# Side-chain variants of a minibinder against MraZ

A phenylalanine sits beside a second one in a loop of MraZ, a transcriptional regulator from Bacteroidales. Helices bearing both charged and hydrophobic side chains flank this aromatic pair, forming the site for an 82-residue minibinder.

Target sequence: MSRVSFLGDYTAKVDDKGRVVFPVQHKCRMPEGADMTFVLHKSIYSPCLEMFTLEEWERQTEAVKAKLDFFNEQHAEFWDAYLQGSAFVTPDPKLGRILIPKDLQEEASLTKEVVFAGRDFKIEIWDKDKFESTRMSKDRYKEIARGLSQTR

Starting binder: PTEPVRRFLAAHPDAPRELRRRFAEETRRLRAAGAGDAEIARIRRRALNNFRRILRHHLRYSPARYTDAEADEIIRYIERRL

Here is the predicted structure of the unmutated complex.
């Protein structure tokens, strides 16, 4: 089965209970009959949440676990922290809303508007203002693209 | 093996062998570095505690939704084969 891919950036409003409509543009990427449960996890390196299908979550956690050394105490502590704060979310049957846990909203500094940014095998959920302020400039993008073409 | 162990192994068919290999390799490394039997036993005991901690959390947060009893059974099965 082909790996599910998400592209495109779609804004949505967060209601006063922390619910937000999962964009139909991403929902349509899911195979018919697929389990619509996702995992939310705070990104280690970016001020966003990461959103994975269950299959991608399994791949992500297996990849991280494969790098752990059971003889290293810091790796065990990292693993505990890595998995804590994860949440399963499922779009509700009426309006397709997911409930973003309060702790995760605070960790990613989410406010009233968010962007569901498709990033191939995951979706990133950003505060809209933060997303726009963090965006790579067109000049920087062209510079990096030129470098990639020259090195192969 | 019981049903939860079979379900875990179907999803992770190489896990017992790979874990045994990693533990054996570390034991060899410690001996080559001059560690004695008592030191190796202490280090191995700490690593087993870390293994149980890591695997229990993995099973708790698995999409397969293992119960605590199923997780304990899987952990015991794997640990006996280390």
């Amino acid at each position: 089965m082909s790996r599910v891919s998400f592209l495109g950036d779609y804004t949505a409003k967060v209601d006063d209970k922390g619910r937000v409509v999962f964009p139909v543009q991403h929902k349509c990427r899911m195979p018919e009959g697929a389990d619509m449960t996702f995992v939310l996890h705070k990104s280690i390196y970016s001020p966003c949440l990461e959103m994975f299908t269950l299959e991608e979550w399994e791949r992500q956690t297996e990849a991280v676990k494969a790098k752990l050394d059971f003889f290293n105490e810091q790796h065990a502590e990292f693993w505990d922290a890595y998995l804590q704060g994860s949440a399963f979310v499922t779009p509700d049957p009426k309006l397709g809303r997911i409930l973003i846990p309060k702790d995760l909203q605070e960790e990613a500094s989410l406010t009233k508007e968010v962007v569901f940014a498709g990033r191939d095998f995951k979706i990133e959920i950003w505060d809209k203002d933060k997303f726009e302020s963090t965006r790579m400039s067109k000049d920087r993008y062209k510079e990096i693209a030129r470098g990639l073409s020259q090195t192969r | 093996p019981t049903e939860p162990v079979r379900r875990f192994l179907a999803a992770h068919p190489d896990a017992p062998r790979e874990l045994r290999r990693r533990f054996a390799e570390e034991t060899r490394r410690l001996r080559a570095a001059g560690a004695g039997d008592a030191e190796i036993a202490r280090i191995r005991r700490r690593a087993l505690n870390n293994f149980r901690r890591i695997l229990r959390h993995h099973l708790r947060y698995s999409p397969a939704r293992y119960t605590d009893a199923e997780a304990d059974e899987i952990i015991r099965y794997i640990e006996r084969r280390l």

All structures and outcomes here come from computation rather than measurement. Each variant is compared with its parent, the best design up to that point.

## Variant 1: Y61R

Binder Y61, in helix 3, rests against target L83. Arginine here makes the binder inferior to the parent in predicted binding. No reliable model of the complex emerges, but a flexible, charged chain may cover leucine less well than a ring does.

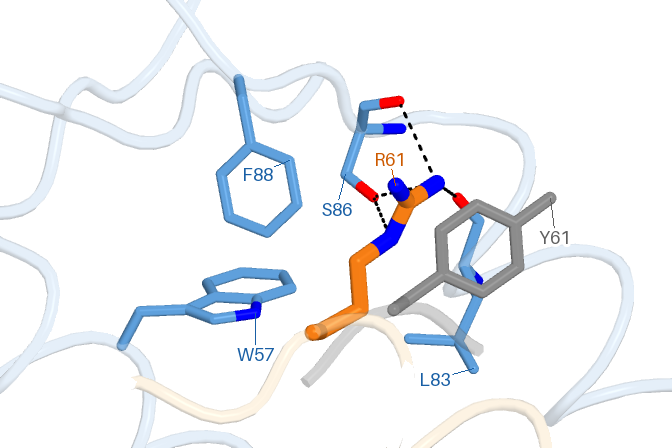
Y61R, with the old side chain in gray, the new in orange, and target W57, L83, S86 and F88 in blue. In every panel, a dashed line is a polar contact in that particular model; the description keeps to bonds found in a majority of the models.

## Variant 2: N50H

Binder N50, in helix 3, touches target F70 and A76 and hydrogen-bonds to E73 and the F70 backbone. The histidine variant is predicted to be a worse binder than the parent. Its placement is uncertain; an imidazole probably cannot reproduce the smaller amide's bonding geometry.

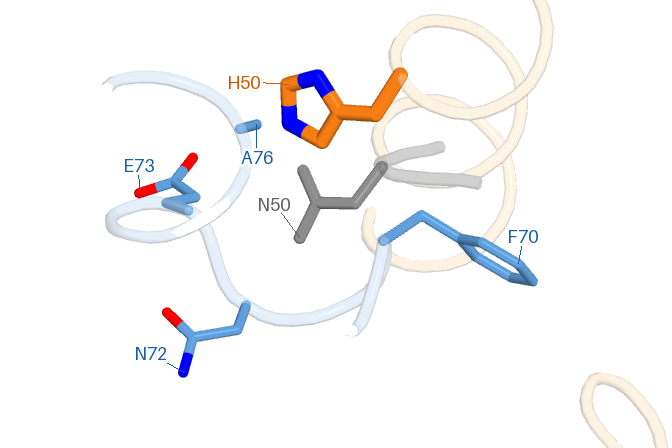
N50H with target F70, N72, E73 and A76.

## Variant 3: R53I

Binder R53, in helix 3, forms salt bridges with target E73 and D80 and lies against A76. With isoleucine in place, the target is expected to be engaged less well. The new contacts cannot be trusted, but isoleucine has no charge to offer either carboxylate, a likely cause of the loss.

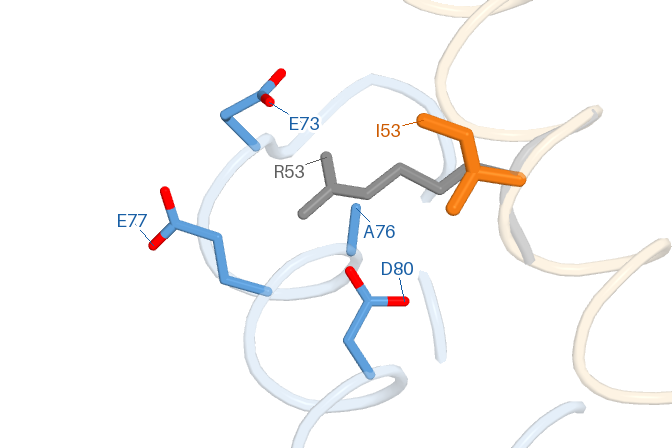
R53I, superimposed on the parent's pose, with target E73, A76, E77 and D80.

## Variant 4: A47I

The methyl group of binder A47, in helix 3, meets target F70 and F71. With A47I, the binder's computed hold loosens. The model settles on no convincing arrangement, perhaps because a branched side chain crowds the two rings.

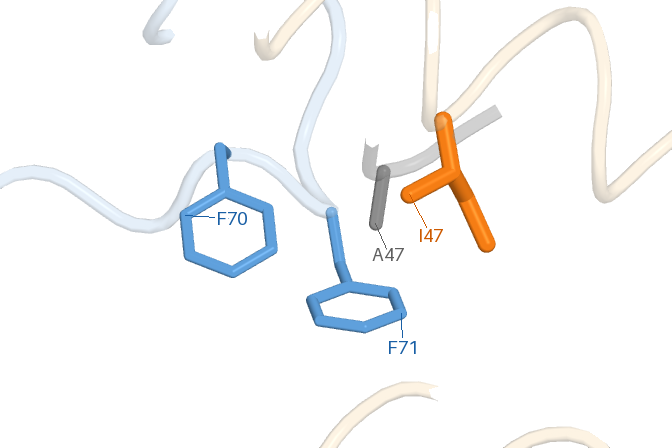
A47I beside target F70 and F71.

## Variant 5: F51Y

Binder F51, in helix 3, leans on target F70. Tyrosine makes the binder superior to the parent in predicted binding, and F51Y is carried forward. Y51 keeps the F70 contact, and binder H58 now reaches target W79. The hydroxyl makes no evident hydrogen bond to the target, so the gain may reflect a subtle shift in packing.

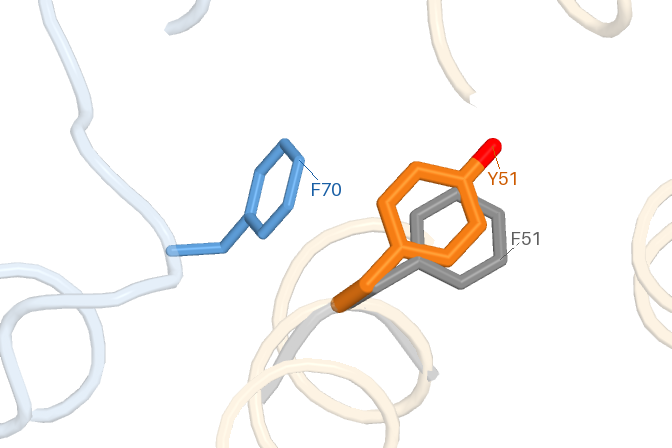
F51Y beside target F70.

## Variant 6: R53M

In the new parent, binder R53 still pairs with target E73 and D80 and touches A76. The methionine variant is modelled as a worse binder. M53 lies against target W79 and L83 instead. Binder H57 and Y61 gain contacts with target L83 and F88, respectively, while binder H12, I54 and H58 lose theirs with target E62, A76 and W79. As with isoleucine, hydrophobic surface seems a poor substitute for salt bridges.

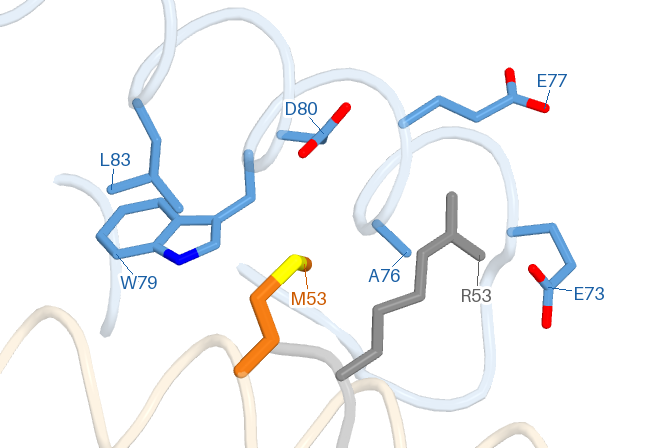
R53M with target E73, A76, W79, D80 and L83.

## Variant 7: F23Y

Binder F23, in helix 2, contacts target F71. With tyrosine in place, predicted engagement is poorer than the parent's. Y23 touches both target F70 and F71, so the contacts alone do not explain the result. A larger, more polar ring may fit awkwardly here.

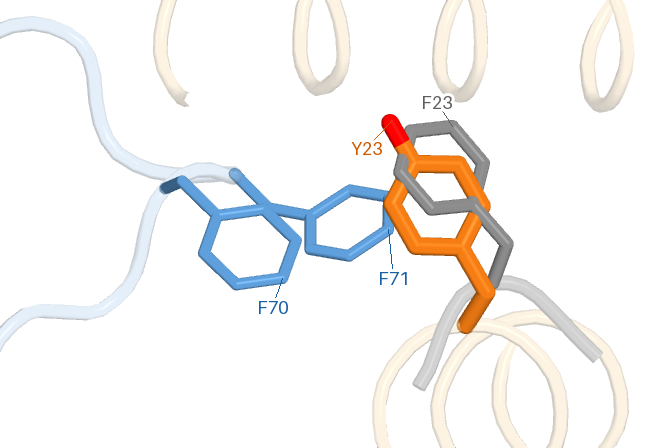
F23Y with target F70 and F71.

## Variant 8: A47D

In this parent, binder A47 sits against target F71. With aspartate, the predicted hold loosens greatly. No dependable pose is found. Burying a carboxylate against aromatic rings would strip away its water without supplying a partner, which plausibly accounts for the large penalty.

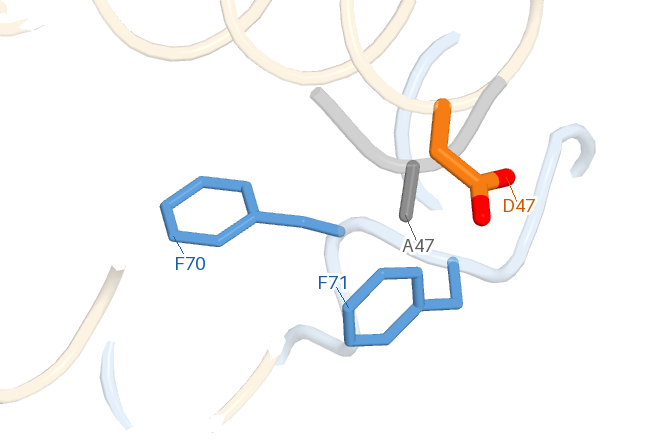
A47D with target F70 and F71.

## Variant 9: Y61R in the F51Y parent

Binder Y61 now makes a backbone hydrogen bond to target W57 as well as touching L83. Arginine again leaves the binder inferior in computed binding. R61 keeps both contacts and hydrogen-bonds to the side chain and backbone of target S86, while binder R65 meets target F88. These additions apparently do not repay the loss of the rigid aromatic ring.

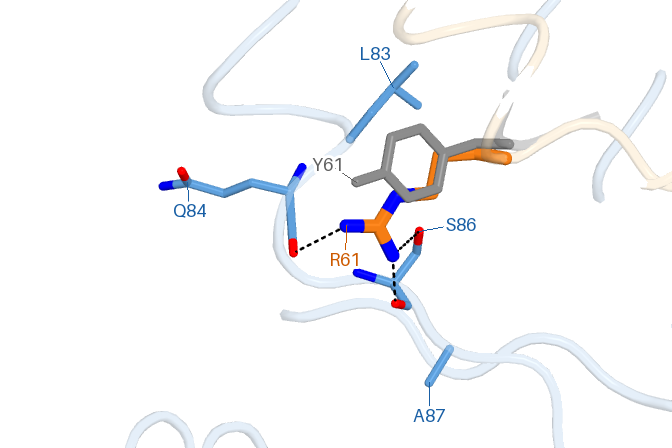
Y61R with target L83, Q84, S86 and A87.

## Variant 10: A47S

Serine adds only a hydroxyl to binder A47, next to target F71. The variant is predicted to bind worse than the parent. S47 still touches F71, but binder I43 no longer does, and binder N50 gains packing against target E73. Together, the mutations at position 47 suggest a need to be both small and nonpolar.

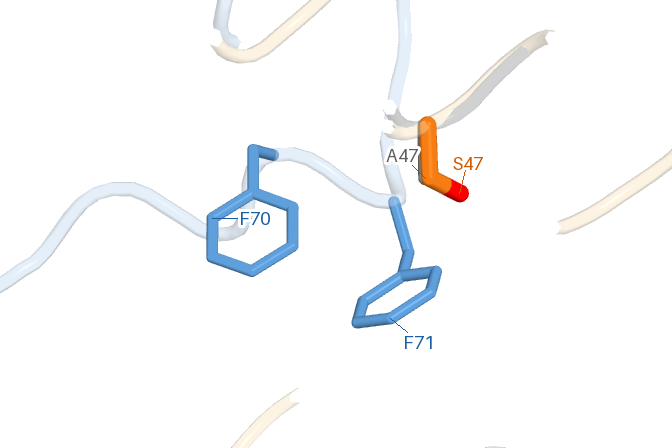
A47S beside target F70 and F71.

## Variant 11: F23V

Valine replaces the ring of binder F23, which lies against target F71. With F23V in place, the target is engaged better in the prediction, and this variant becomes the parent. V23 contacts target F70 instead, and binder R65 reaches target F88. A compact hydrophobic group may let helix 2 settle more comfortably against the loop than either aromatic residue allows.

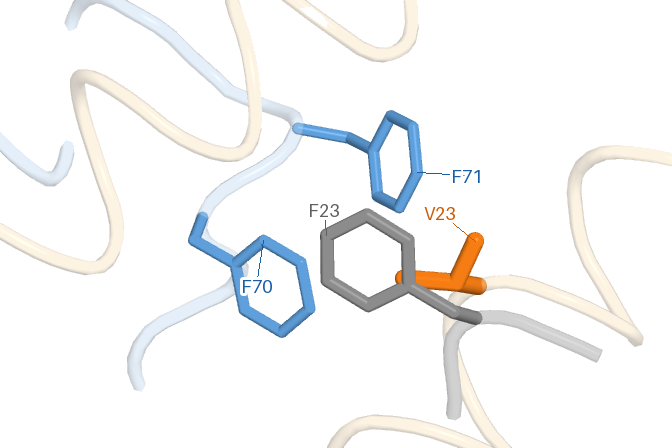
F23V with target F70 and F71.

## Variant 12: I54F

Binder I54, in helix 3, nestles among target K65, L68, F70, A76 and W79, with its backbone hydrogen-bonded to W79. With phenylalanine, the modelled hold loosens sharply. F54 loses that bond and the K65 contact. Binder H57 gains contact with target W79, but the salt bridge from binder R46 to target E73 breaks. The ring is probably too bulky for the pocket and displaces the helix.

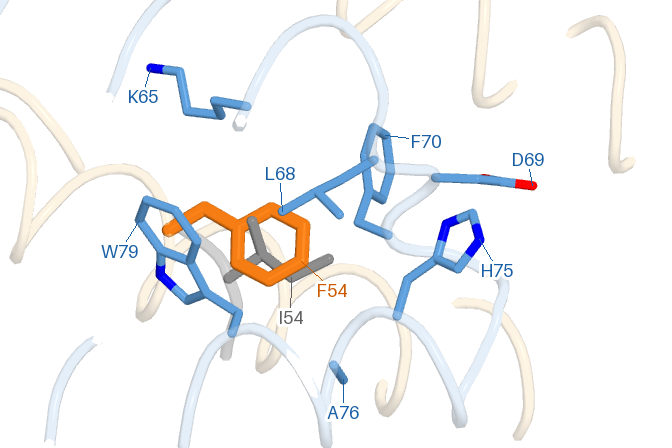
I54F among target K65, L68, F70, A76 and W79.

## Variant 13: H57R

Binder H57, in helix 3, touches and hydrogen-bonds to target D80. Arginine is predicted to make the binder superior to the parent, and H57R is retained. R57 forms a salt bridge with D80 and a hydrogen bond to its backbone. Unlike histidine, arginine is reliably positive near neutral pH, which likely suits this acidic partner.

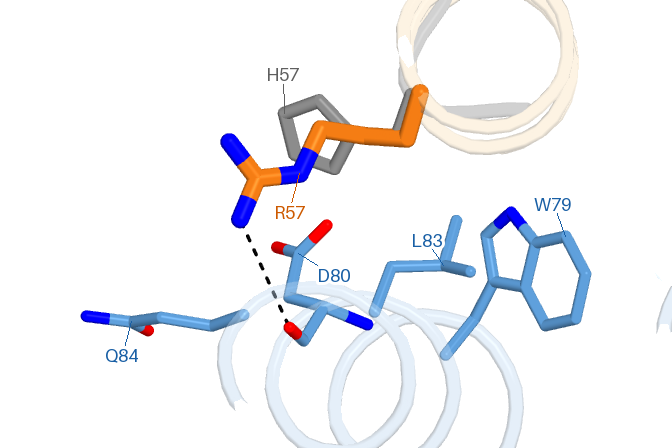
H57R with target W79, D80, L83 and Q84.

## Variant 14: Y61D

Binder Y61 still covers target L83 and bonds through its backbone to target W57. The aspartate variant is computed to be a far worse binder. It yields no trustworthy complex. A short, charged side chain would leave the leucine poorly covered and might be repelled by the site's acidic residues.

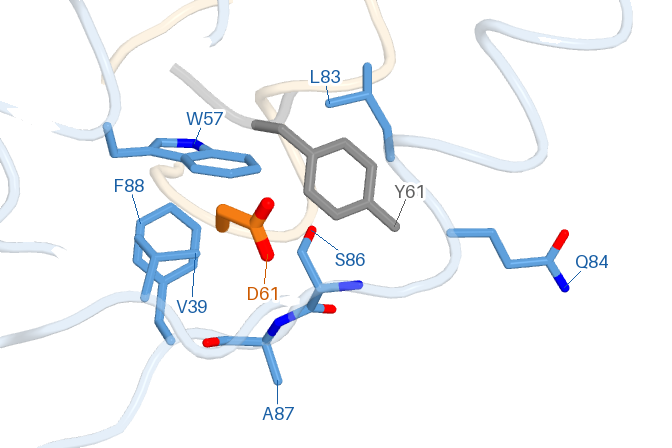
Y61D, superimposed on the parent's pose, with target W57, L83, S86 and F88.

## Variant 15: E26Q

Binder E26, in helix 2, flanks target F71. With glutamine in place, predicted engagement falls far below the parent's. Q26 keeps that contact, but binder R22 loses its salt bridge to target D69 and its contact with F71, bonding instead to the target's L68 backbone. Binder H58 also parts from target T61. The charge of E26 may serve to position R22, one helical turn away.

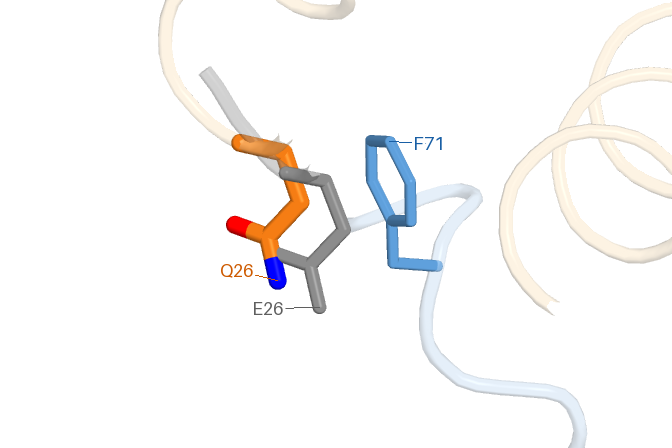
E26Q beside target F71.

## Variant 16: R22Y

Binder R22, in helix 2, pairs with target D69 and lies along F70 and F71. With tyrosine, the expected hold weakens greatly. Y22 touches both rings but offers D69 only a hydrogen bond. Binder R57 loses its bond to the target's D80 backbone, and binder H58 its packing against target E62. Losing the charge pair is the likely cause, consistent with E26Q.

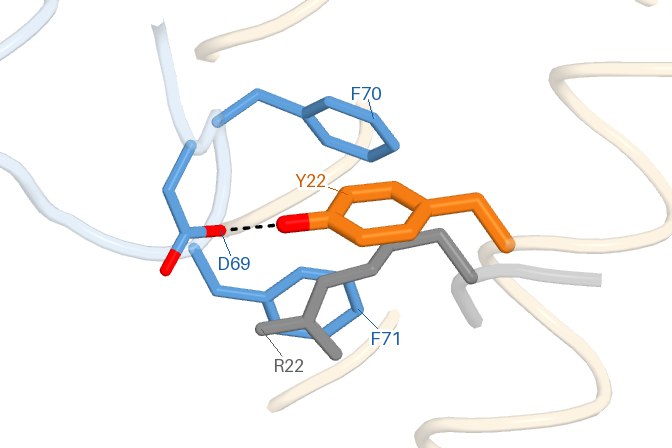
R22Y with target D69, F70 and F71.

## The design with F23V, F51Y and H57R

Variant 13, which carries these three mutations, is the best of the series. It is predicted to bind far better than the starting design, and its interface is modelled with confidence.

Final binder: PTEPVRRFLAAHPDAPRELRRRVAEETRRLRAAGAGDAEIARIRRRALNNYRRILRRHLRYSPARYTDAEADEIIRYIERRL

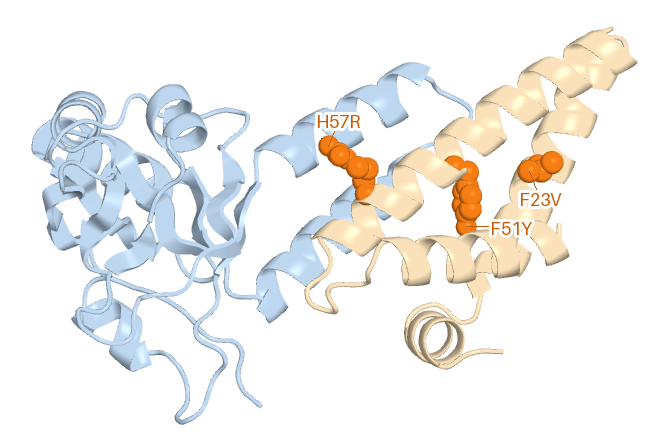
The whole complex, with the target in pale blue, the binder in pale orange, and binder V23, Y51 and R57 as orange spheres.

## What MraZ wants from a binder

The predictions favor a close-fitting surface around target F70 and F71, built from binder L19, V23, I43, A47 and Y51. Valine does better than an aromatic ring at position 23, and tyrosine better than phenylalanine at 51. At 47, alanine outperforms larger, polar and charged replacements. Binder N50 supplies an amide that bonds to the loop's backbone, I54 fills the neighboring pocket, and Y61 lays a ring on target L83.

Around this core, the predictions favor arginines facing the target's acids: binder R22 with D69, R46 with E73, and R53 and R57 with D80. Binder position 26 is best left acidic, probably to support R22. The changes to avoid are removing these charges, adding bulk at binder positions 23, 47 or 54, and placing a charged side chain at 47 or 61.